The target is a polyketide cyclase/dehydrase/lipid transport protein from Actinomycetes.

Target sequence: MRLCHRVDPWNDGSIDVCAQIAAPGLTATLHGVTLSVMGGTDLVPFLDGLATDFTGWDGTRTWTTLDGDLRIDAVFGSGGHVSLTWTLTPWRHQDGTWSASTTVVLEAGEQLSRLAADAHGFLS

Starting nanobody, numbered sequentially along the chain: QLQLVESGGGLVQAGGSMRLSCAASGTSGFPTMGWHRQAPGKQRELVAKISARVPTYDDSVKGRFTISRDNTKNTVYLQMNSLKVEDTAVYYCAAETPSEPAELYWGQGTQVTVSS

A model of the two together, with the target as the first chain:
């Protein structure tokens, strides 16, 4: 999963990105994914929360964009591994009626903390 | 091929209402559409924008203006109520391109004049 081309074309502190899934046999891209309106986003706090809970949690933790076009589902598995499922779902009819997802497995602690830091650096 | 076609401007008395429309031609969808305005001698300023369903408004129009969109017609609307003389401006439709990097496409503008 890749976030790219952070812009504020409206000059109001909003954050729009492109979001891309790339896996063997799958590439999907959405443009104009709004991560923030009026200068704030909850993506980094969500990822920080996952990294802090390195001993685990029950069930699925979910974050989504305001328009529902980008979603993260996080499941704490055995052996201190976290499954992150990234889902793209276009909301504009002209982009089609599809959904694409990929699951990556990260170790709790260091790998999740690095993901959160990378997201913070991209969004800063 | 891509054009933004604005309609609905004109002359209205203070306290009145007016509805602006902007239709995007072509087959492309837009992530965000919205309206800016430019009064004489002032910089163009954002009035309202809307993503799929999440509107954002300038503080000067909150509670008086409502933005909405019809994604099946690729059209954005601005309902302007309780109009004030200060709302007099050229209103420009804008649409964010789905490209990398994203940019704004602009309409030609429609004059809104609010008389006292």
């Amino acid at each position: 999963m890749r976030l790219c081309h952070r812009v504020d074309p409206w000059n109001d502190g909003s954050i729009d990105v492109c979001a891309q899934i790339a896996a063997p046999g799958l590439t999907a891209t959405l443009h104009g994914v709004t991560l923030s309106v009026m200068g704030g986003t909850d993506l980094v706090p969500f990822l920080d929360g996952l990294a802090t809970d390195f001993t685990g949690w029950d069930g699925t933790r979910t974050w989504t964009t305001l328009d529902g076009d980008l979603r993260i589902d996080a499941v704490f598995g055995s052996g201190g591994h976290v499954s992150l499922t990234w889902t793209l779902t276009p909301w504009r009819h002209q982009d089609g009626t599809w959904s694409a997802s990929t699951t990556v497995v990260l170790e709790a602690g260091e790998q999740l903390s690095r993901l959160a830091a990378d997201a913070h650096g991209f969004l800063s | 091929q891509l054009q933004l076609v604005e309609s609905g401007g004109g002359l209205v008395q203070a306290g009145g209402s007016m509805r602006l429309s902007c239709a995007a031609s072509g087959t492309s969808g837009f992530p965000t559409m919205g309206w800016h305005r430019q009064a004489p001698g002032k910089q163009r300023e954002l009035v309202a924008k809307i993503s799929a369903r999440v509107p954002t408004y300038d503080d000067s129009v909150k509670g008086r203006f409502t933005i909405s969109r019809d994604n099946t017609k690729n059209t954005v609307y601005l309902q302007m109520n309780s109009l004030k003389v200060e709302d007099t401006a050229v209103y420009y439709c804008a649409a964010e391109t789905p490209s990398e990097p994203a940019e704004l496409y602009w309409g030609q503008g429609t004059q809104v004049t609010v008389s006292s």

All structures and binding effects described here are computed, and however plausible they look, none has been measured.

Ala52Gly, in the binder's CDR2, ranks lower than the starting design, which serves as the reference until a candidate outranks it. Ala52 rests against target Asp67 and Trp91 and makes a backbone hydrogen bond to Asp67. With glycine, no reliable bound arrangement emerges. Losing the methyl group probably costs packing and loosens the loop.

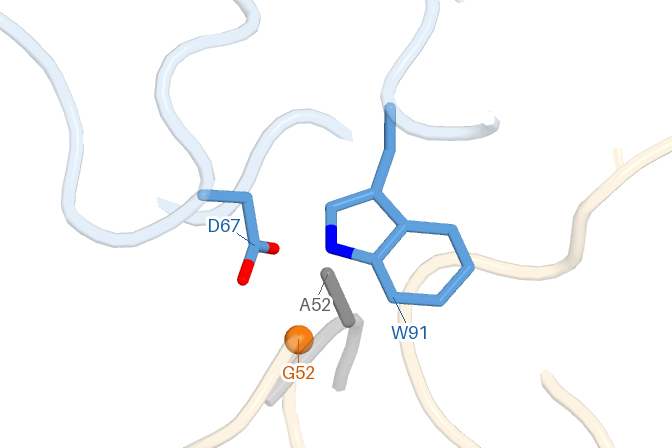
Ala52Gly beside target Asp67 and Trp91, with the old side chain gray, the new one orange and target residues blue. Throughout, dashed lines are the polar contacts of just the one model drawn; only those that persist from model to model count as bonds in the text.

Val54Leu, also in CDR2, is predicted to be harmless but brings no gain, so it is not kept. Valine sits against target Leu66, whereas leucine only grazes target Leu66 and Val37, and binder Pro31 loses contact with target Arg92. The extra carbon apparently finds no pocket to fill.

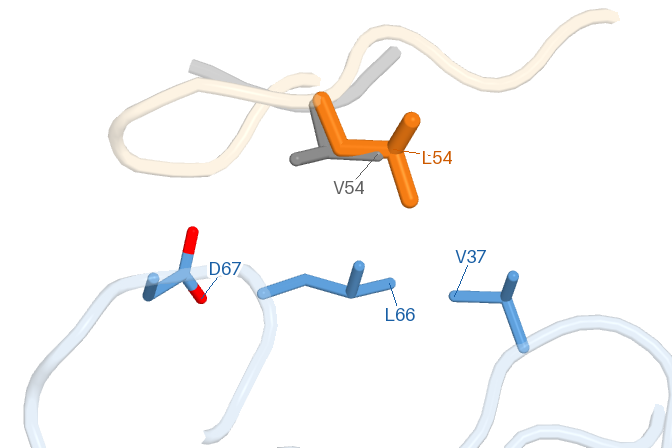
Val54Leu with target Val37, Leu66 and Asp67.

Pro98Leu in CDR3 ranks level with the reference, and proline stays. Proline only brushes target His31, and leucine touches target His31 and Arg92 just as lightly, so it seems to bury little of its hydrophobic surface.

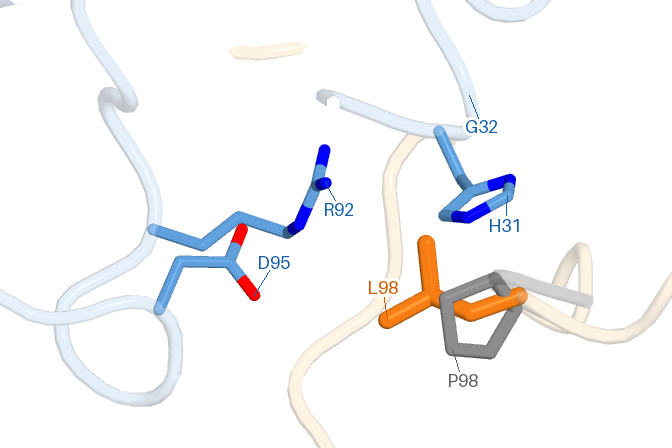
Pro98Leu near target His31, Gly32, Arg92 and Asp95.

Leu104Ser, late in CDR3, is predicted to be harmful and is dropped. Leu104 lies against target Pro9 and Trp10, helping binder Thr32, His36, Leu46, Lys49, Ala94 and Glu96 surround the tryptophan. The serine candidate cannot be placed on the target with confidence. A small polar side chain is likely a poor cover for these two rings.

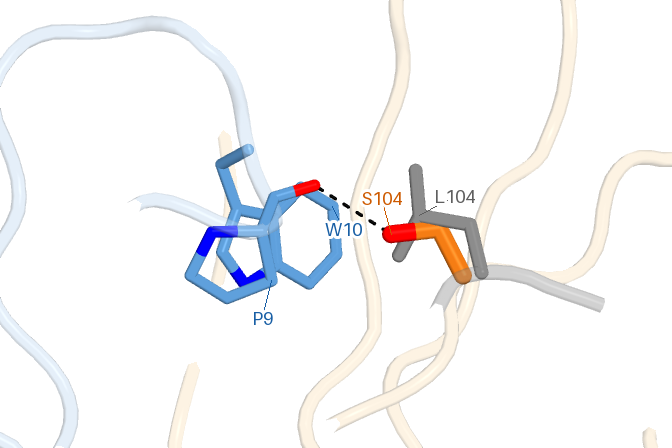
Leu104Ser with target Pro9 and Trp10.

Glu96Gln in CDR3 leaves the ranking about unchanged and is not adopted. Glutamate contacts target Pro9 and Trp10 and hydrogen-bonds to Trp10, but brings its negative charge close to target Asp16. Glutamine keeps those contacts and replaces the repulsion with a hydrogen bond to Asp16, while binder Pro31 loses target Arg92. Neutralizing this position at the same side-chain length is evidently not enough.

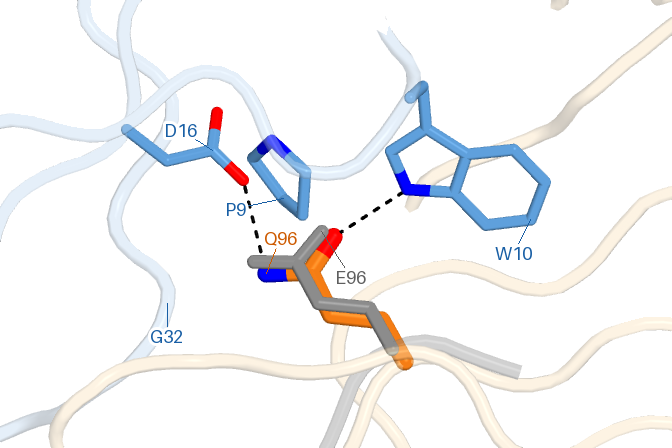
Glu96Gln among target Pro9, Trp10, Asp16 and Gly32.

Ser51Val + Ala94Ile + Glu96Val, spanning CDR2 and CDR3, ranks lower, and the reference stands. Ser51 normally hydrogen-bonds to target Asp67, while Ala94 and Glu96 meet target Trp10. The candidate yields no dependable complex. Valine side chains cannot make the hydrogen bonds of serine or glutamate, and isoleucine may crowd the tryptophan, but these effects cannot be separated.

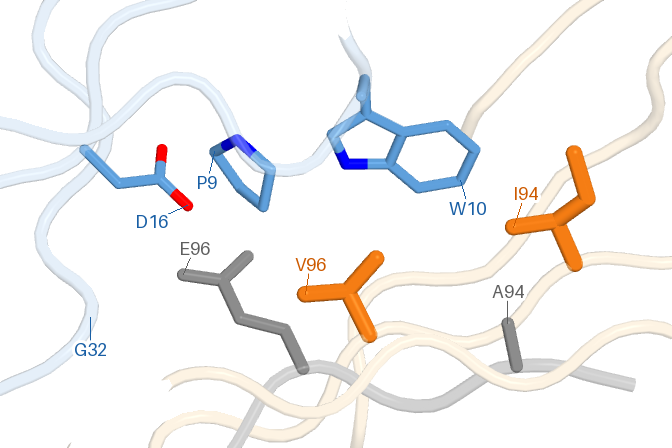
Glu96Val and Ala94Ile with target Pro9, Trp10, Asp16 and Gly32.

Gly29Asp + Ser51Lys + Glu96Val is predicted to be harmful and is set aside. In the reference, Gly29 of CDR1 skims target Arg92 and Gln94. Aspartate there and lysine near target Asp67 look complementary in charge, yet the modelled placement is uncertain. This candidate shares Glu96Val and the loss of the Ser51 hydroxyl with the previous one, which makes both suspect without establishing either as the cause.

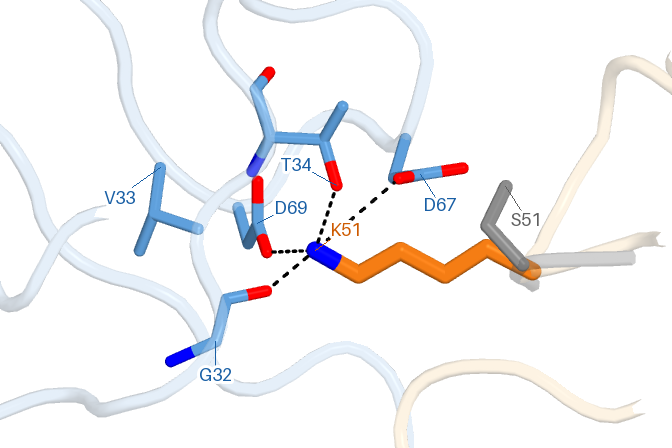
Ser51Lys with target Gly32, Val33, Thr34, Asp67 and Asp69.

Glu96Asp ranks higher and becomes the reference. The shorter acid keeps the hydrogen bond to target Trp10, gives up target Pro9 and forms a salt bridge with target Arg92, though it remains near target Asp16. Binder Phe30, Thr32 and Ser51 gain contacts with target His93, Arg92 and Trp91, respectively, while binder Pro31 and Arg69 lose their packing. The salt bridge and this resettling plausibly outweigh the losses.

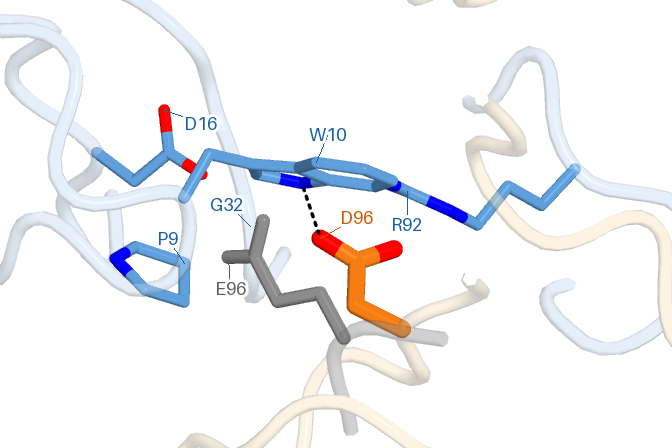
Glu96Asp with target Pro9, Trp10, Asp16, Gly32 and Arg92.

Ser28Glu + Asp96Ser + Pro101Asp ranks far higher, and all three mutations pass into the reference. Ser96 loses the salt bridge to target Arg92 and the hydrogen bond to target Trp10, but fits against Pro9 and Trp10 without putting a charge beside target Asp16. Glu28 in CDR1 and Asp101 in CDR3 only graze target Gln94 and Val7, respectively. Binder Pro31, Val54 and Arg69 regain packing, while a few other contacts lapse. Position 96 looks the likeliest contributor, though this candidate alone cannot show it.

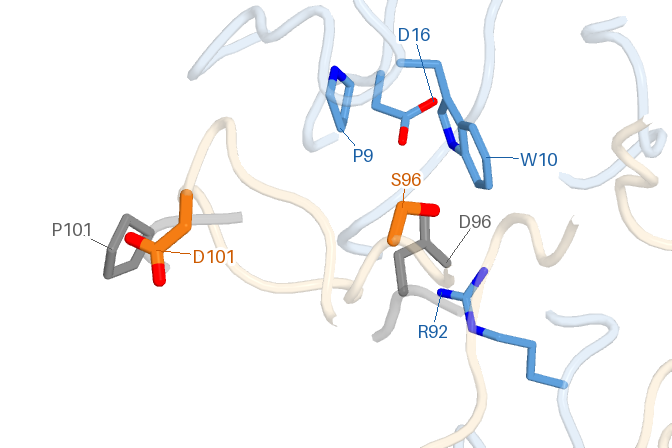
Asp96Ser and Pro101Asp with target Pro9, Trp10, Asp16 and Arg92.

Ser51Asp + Pro98Glu + Glu100Asp ranks far lower and is discarded. In CDR3, Glu98 trades contact with target His31 for a salt bridge to target Arg92, and Asp100 hydrogen-bonds to target His31 where Glu100 bonded to target His5. Asp51 replaces a hydrogen bond to target Asp67 with an encounter between two negative charges, and binder Val54 and Asn71 lose their packing. That repulsion is a reasonable explanation, although it is not isolated.

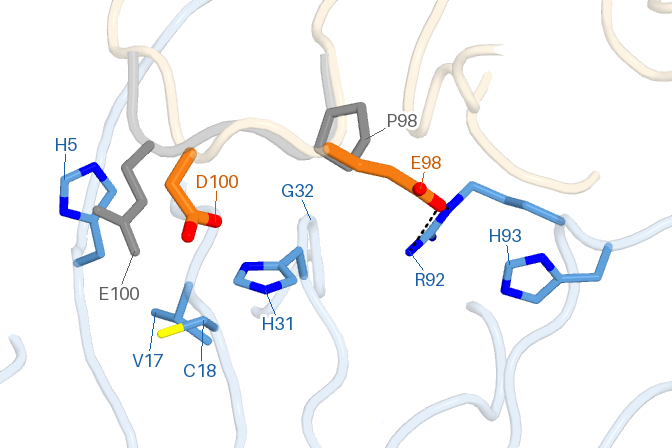
Glu100Asp and Pro98Glu with target His5, Cys18, His31, Arg92 and their neighbors.

Ser96Asp is predicted to be very harmful, so serine stays. Aspartate recovers the hydrogen bond to target Trp10 and the salt bridge to target Arg92, but again sits near target Asp16 and loses serine's packing on Pro9 and Trp10. This reversal isolates position 96: with Glu28 and Asp101 present, serine is strongly preferred. Since aspartate outranks glutamate and glutamine does not, the site seems to favor a short side chain, ideally uncharged.

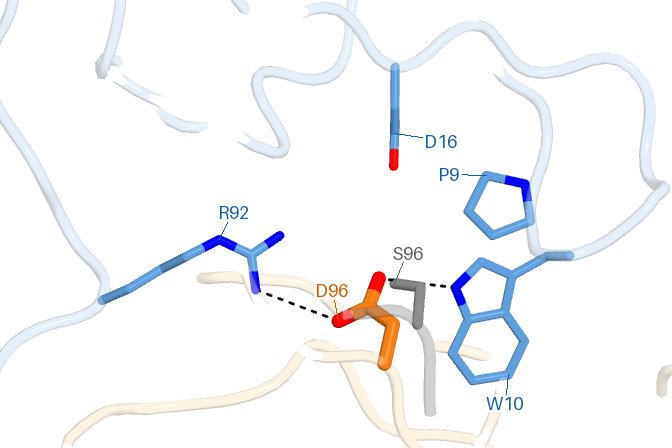
Ser96Asp with target Pro9, Trp10, Asp16 and Arg92.

Thr32Met in CDR1 is predicted to be helpful and is carried forward. Both residues lie against target Trp10, but the longer, flexible methionine may mold better to the indole ring. Binder Lys49 also gains contact with target Met38 and binder Ser96 a hydrogen bond to Trp10, while binder Asn71 leaves target Trp91. Some of the benefit may therefore be indirect.

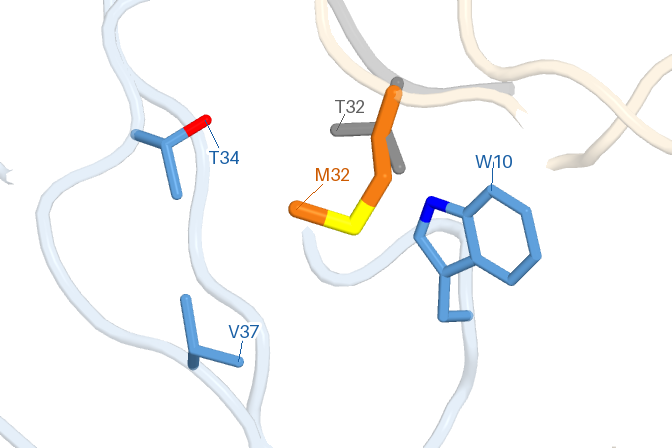
Thr32Met with target Trp10, Thr34 and Val37.

With Phe30Asn in CDR1, the design ranks far lower, and phenylalanine is retained. Phe30 has only glancing contact with target Trp91 and Arg92, as does asparagine, which also brushes target His93. These direct contacts do not explain so large a drop. The ring may instead support the loop's shape, since contacts shift widely: binder Pro31, Lys49 and Ala52 lose packing on target Gly32, Met38 and Asp67, respectively, while binder Leu46, Ser51 and Ser96 make new contacts.

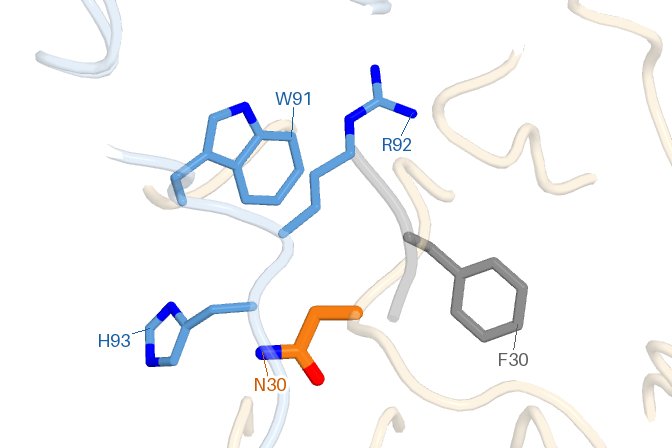
Phe30Asn with target Trp91, Arg92 and His93, the old binder laid onto the new pose.

Val54Phe makes no appreciable difference to the ranking, and valine stays. Either side chain rests on target Leu66, with no changes elsewhere. Together with the leucine result, this suggests a position that accepts hydrophobic residues of several sizes without rewarding bulk.

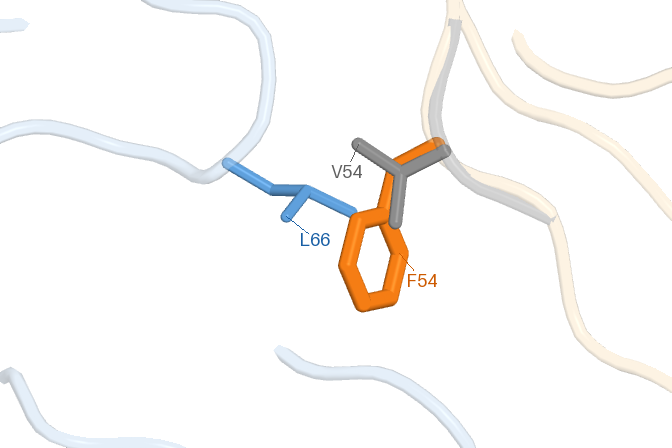
Val54Phe beside target Leu66.

Thr27Tyr in CDR1 is predicted to be strongly harmful and is not kept. Threonine just reaches target Gln94, and tyrosine finds no lasting partner. Binder Pro31, Lys49 and Ser96 lose target Gly32, Met38 and Pro9, respectively, although binder Phe30, Leu46 and Glu100 gain contacts. The large ring may alter how the loop sits, but the local contacts leave the penalty unexplained.

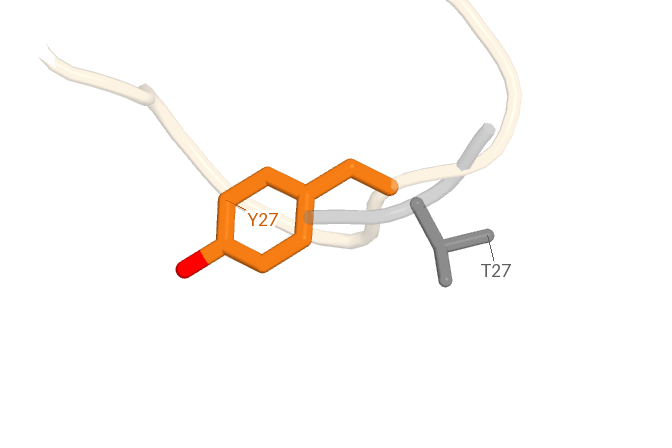
Thr27Tyr, with no target residue close enough to be drawn.

Ser51Gly ranks far below the reference, which keeps its serine. The hydrogen bond to target Asp67 disappears, and glycine only skims that residue and target Trp91. Farther away, binder Lys49 loses target Met38, and binder Ser96 loses its hydrogen bond to target Trp10. This single mutation shows that Ser51 matters in the model, probably through its hydroxyl, although glycine's flexibility may contribute.

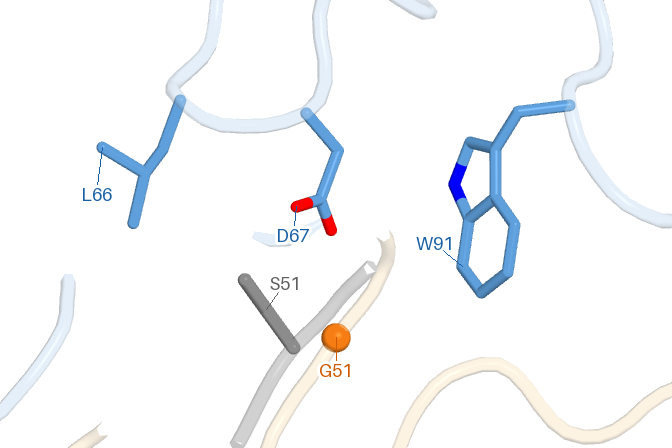
Ser51Gly with target Leu66, Asp67 and Trp91.

For Ser51Leu + Ala52His + Glu100His the predicted harm is large, and the reference is unchanged. The original residues hydrogen-bond to target Asp67 from CDR2 and to target His5 from CDR3. No trustworthy complex is obtained for the candidate. Leucine lacks the serine hydroxyl, and two bulkier residues may not fit beside target Asp67 and Trp91, but each mutation's share is unknown.

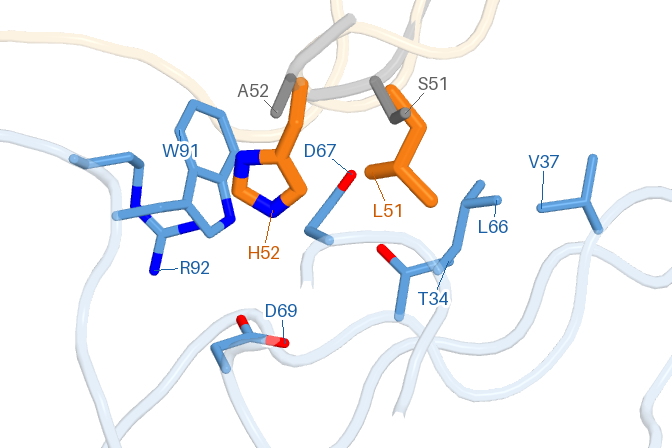
Ala52His and Ser51Leu laid onto the earlier design's pose, near target Leu66, Asp67, Asp69, Trp91 and Arg92.

Thr56Ser in CDR2 ranks lower and is dropped. Threonine sits against target Met38, whereas serine makes only faint contact with it and with target Val37. Binder Lys49 shifts from Met38 to Val37, hydrogen-bonding to its backbone, and binder Met32 also reaches Val37. These gains apparently do not replace the packing supported by threonine's methyl group.

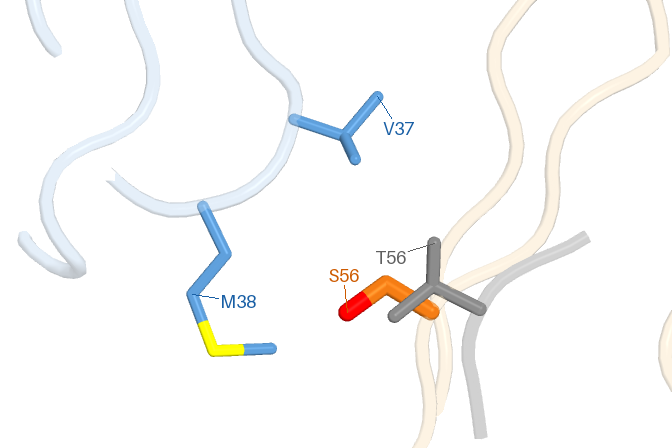
Thr56Ser with target Val37 and Met38.

Thr27Ser is predicted to be harmless, with no advantage, so threonine remains. Both residues lightly touch target Gln94. The methyl group appears dispensable here, consistent with bulk being the difficulty for tyrosine.

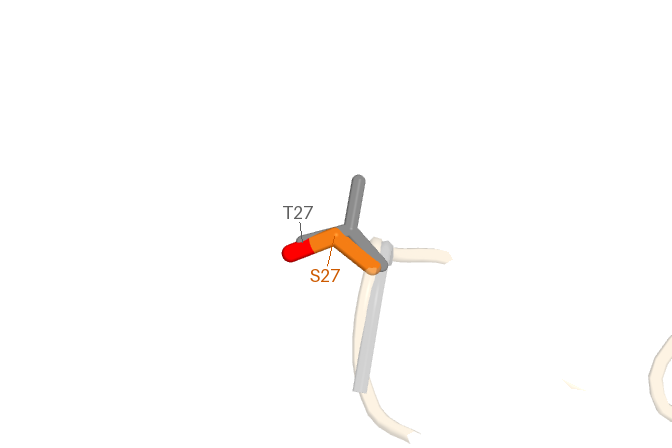
Thr27Ser, with no target residue within drawing distance.

The best design overall is the reference established by Thr32Met. It carries Ser28Glu + Thr32Met + Glu96Ser + Pro101Asp relative to the start, ranks far higher than the starting design, and has a confidently predicted interface.

Final sequence: QLQLVESGGGLVQAGGSMRLSCAASGTEGFPMMGWHRQAPGKQRELVAKISARVPTYDDSVKGRFTISRDNTKNTVYLQMNSLKVEDTAVYYCAASTPSEDAELYWGQGTQVTVSS

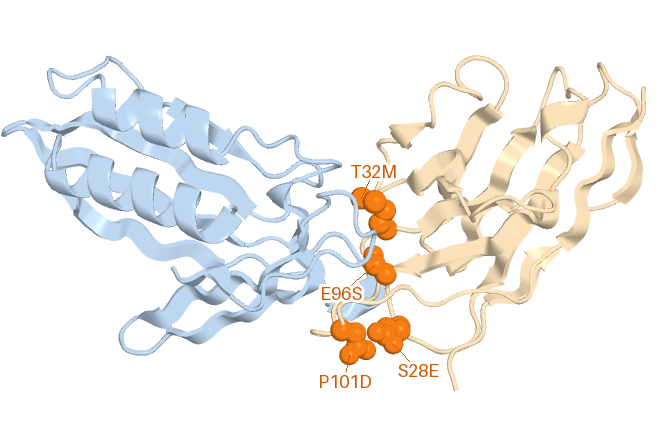
The whole final complex, with the target pale blue, the binder pale orange and side chains that differ from the start as orange spheres.

The predictions favor a binder that encloses target Trp10, using Met32, Lys49, Ala94, Ser96 and Leu104 along with framework His36 and Leu46. Methionine is preferred to threonine at binder position 32, and leucine to serine at 104. Position 96 does best with small, neutral serine, even though aspartate offers a salt bridge. Binder Lys49 adds a salt bridge to target Asp12 and a hydrogen bond to target Ser14, though it is never varied.

A second patch depends on CDR2, where the predictions favor Ser51 for its hydrogen bond to target Asp67, Ala52 against target Asp67 and Trp91, and Thr56 against target Met38. Binder position 54, beside target Leu66, accepts valine, leucine or phenylalanine. Binder Pro31, Pro98 and Glu100 complete the modelled interface at target Gly32, His31 and His5, respectively, while the separate value of binder Glu28 and Asp101 is unknown.

The predictions argue against acids facing target Asp16 and, less certainly, target Asp67, against glycine at binder positions 51 and 52, and against trimming nonpolar contacts at 56 and 104. They also favor keeping binder Phe30 and a small residue at 27, although both make little direct contact with the target.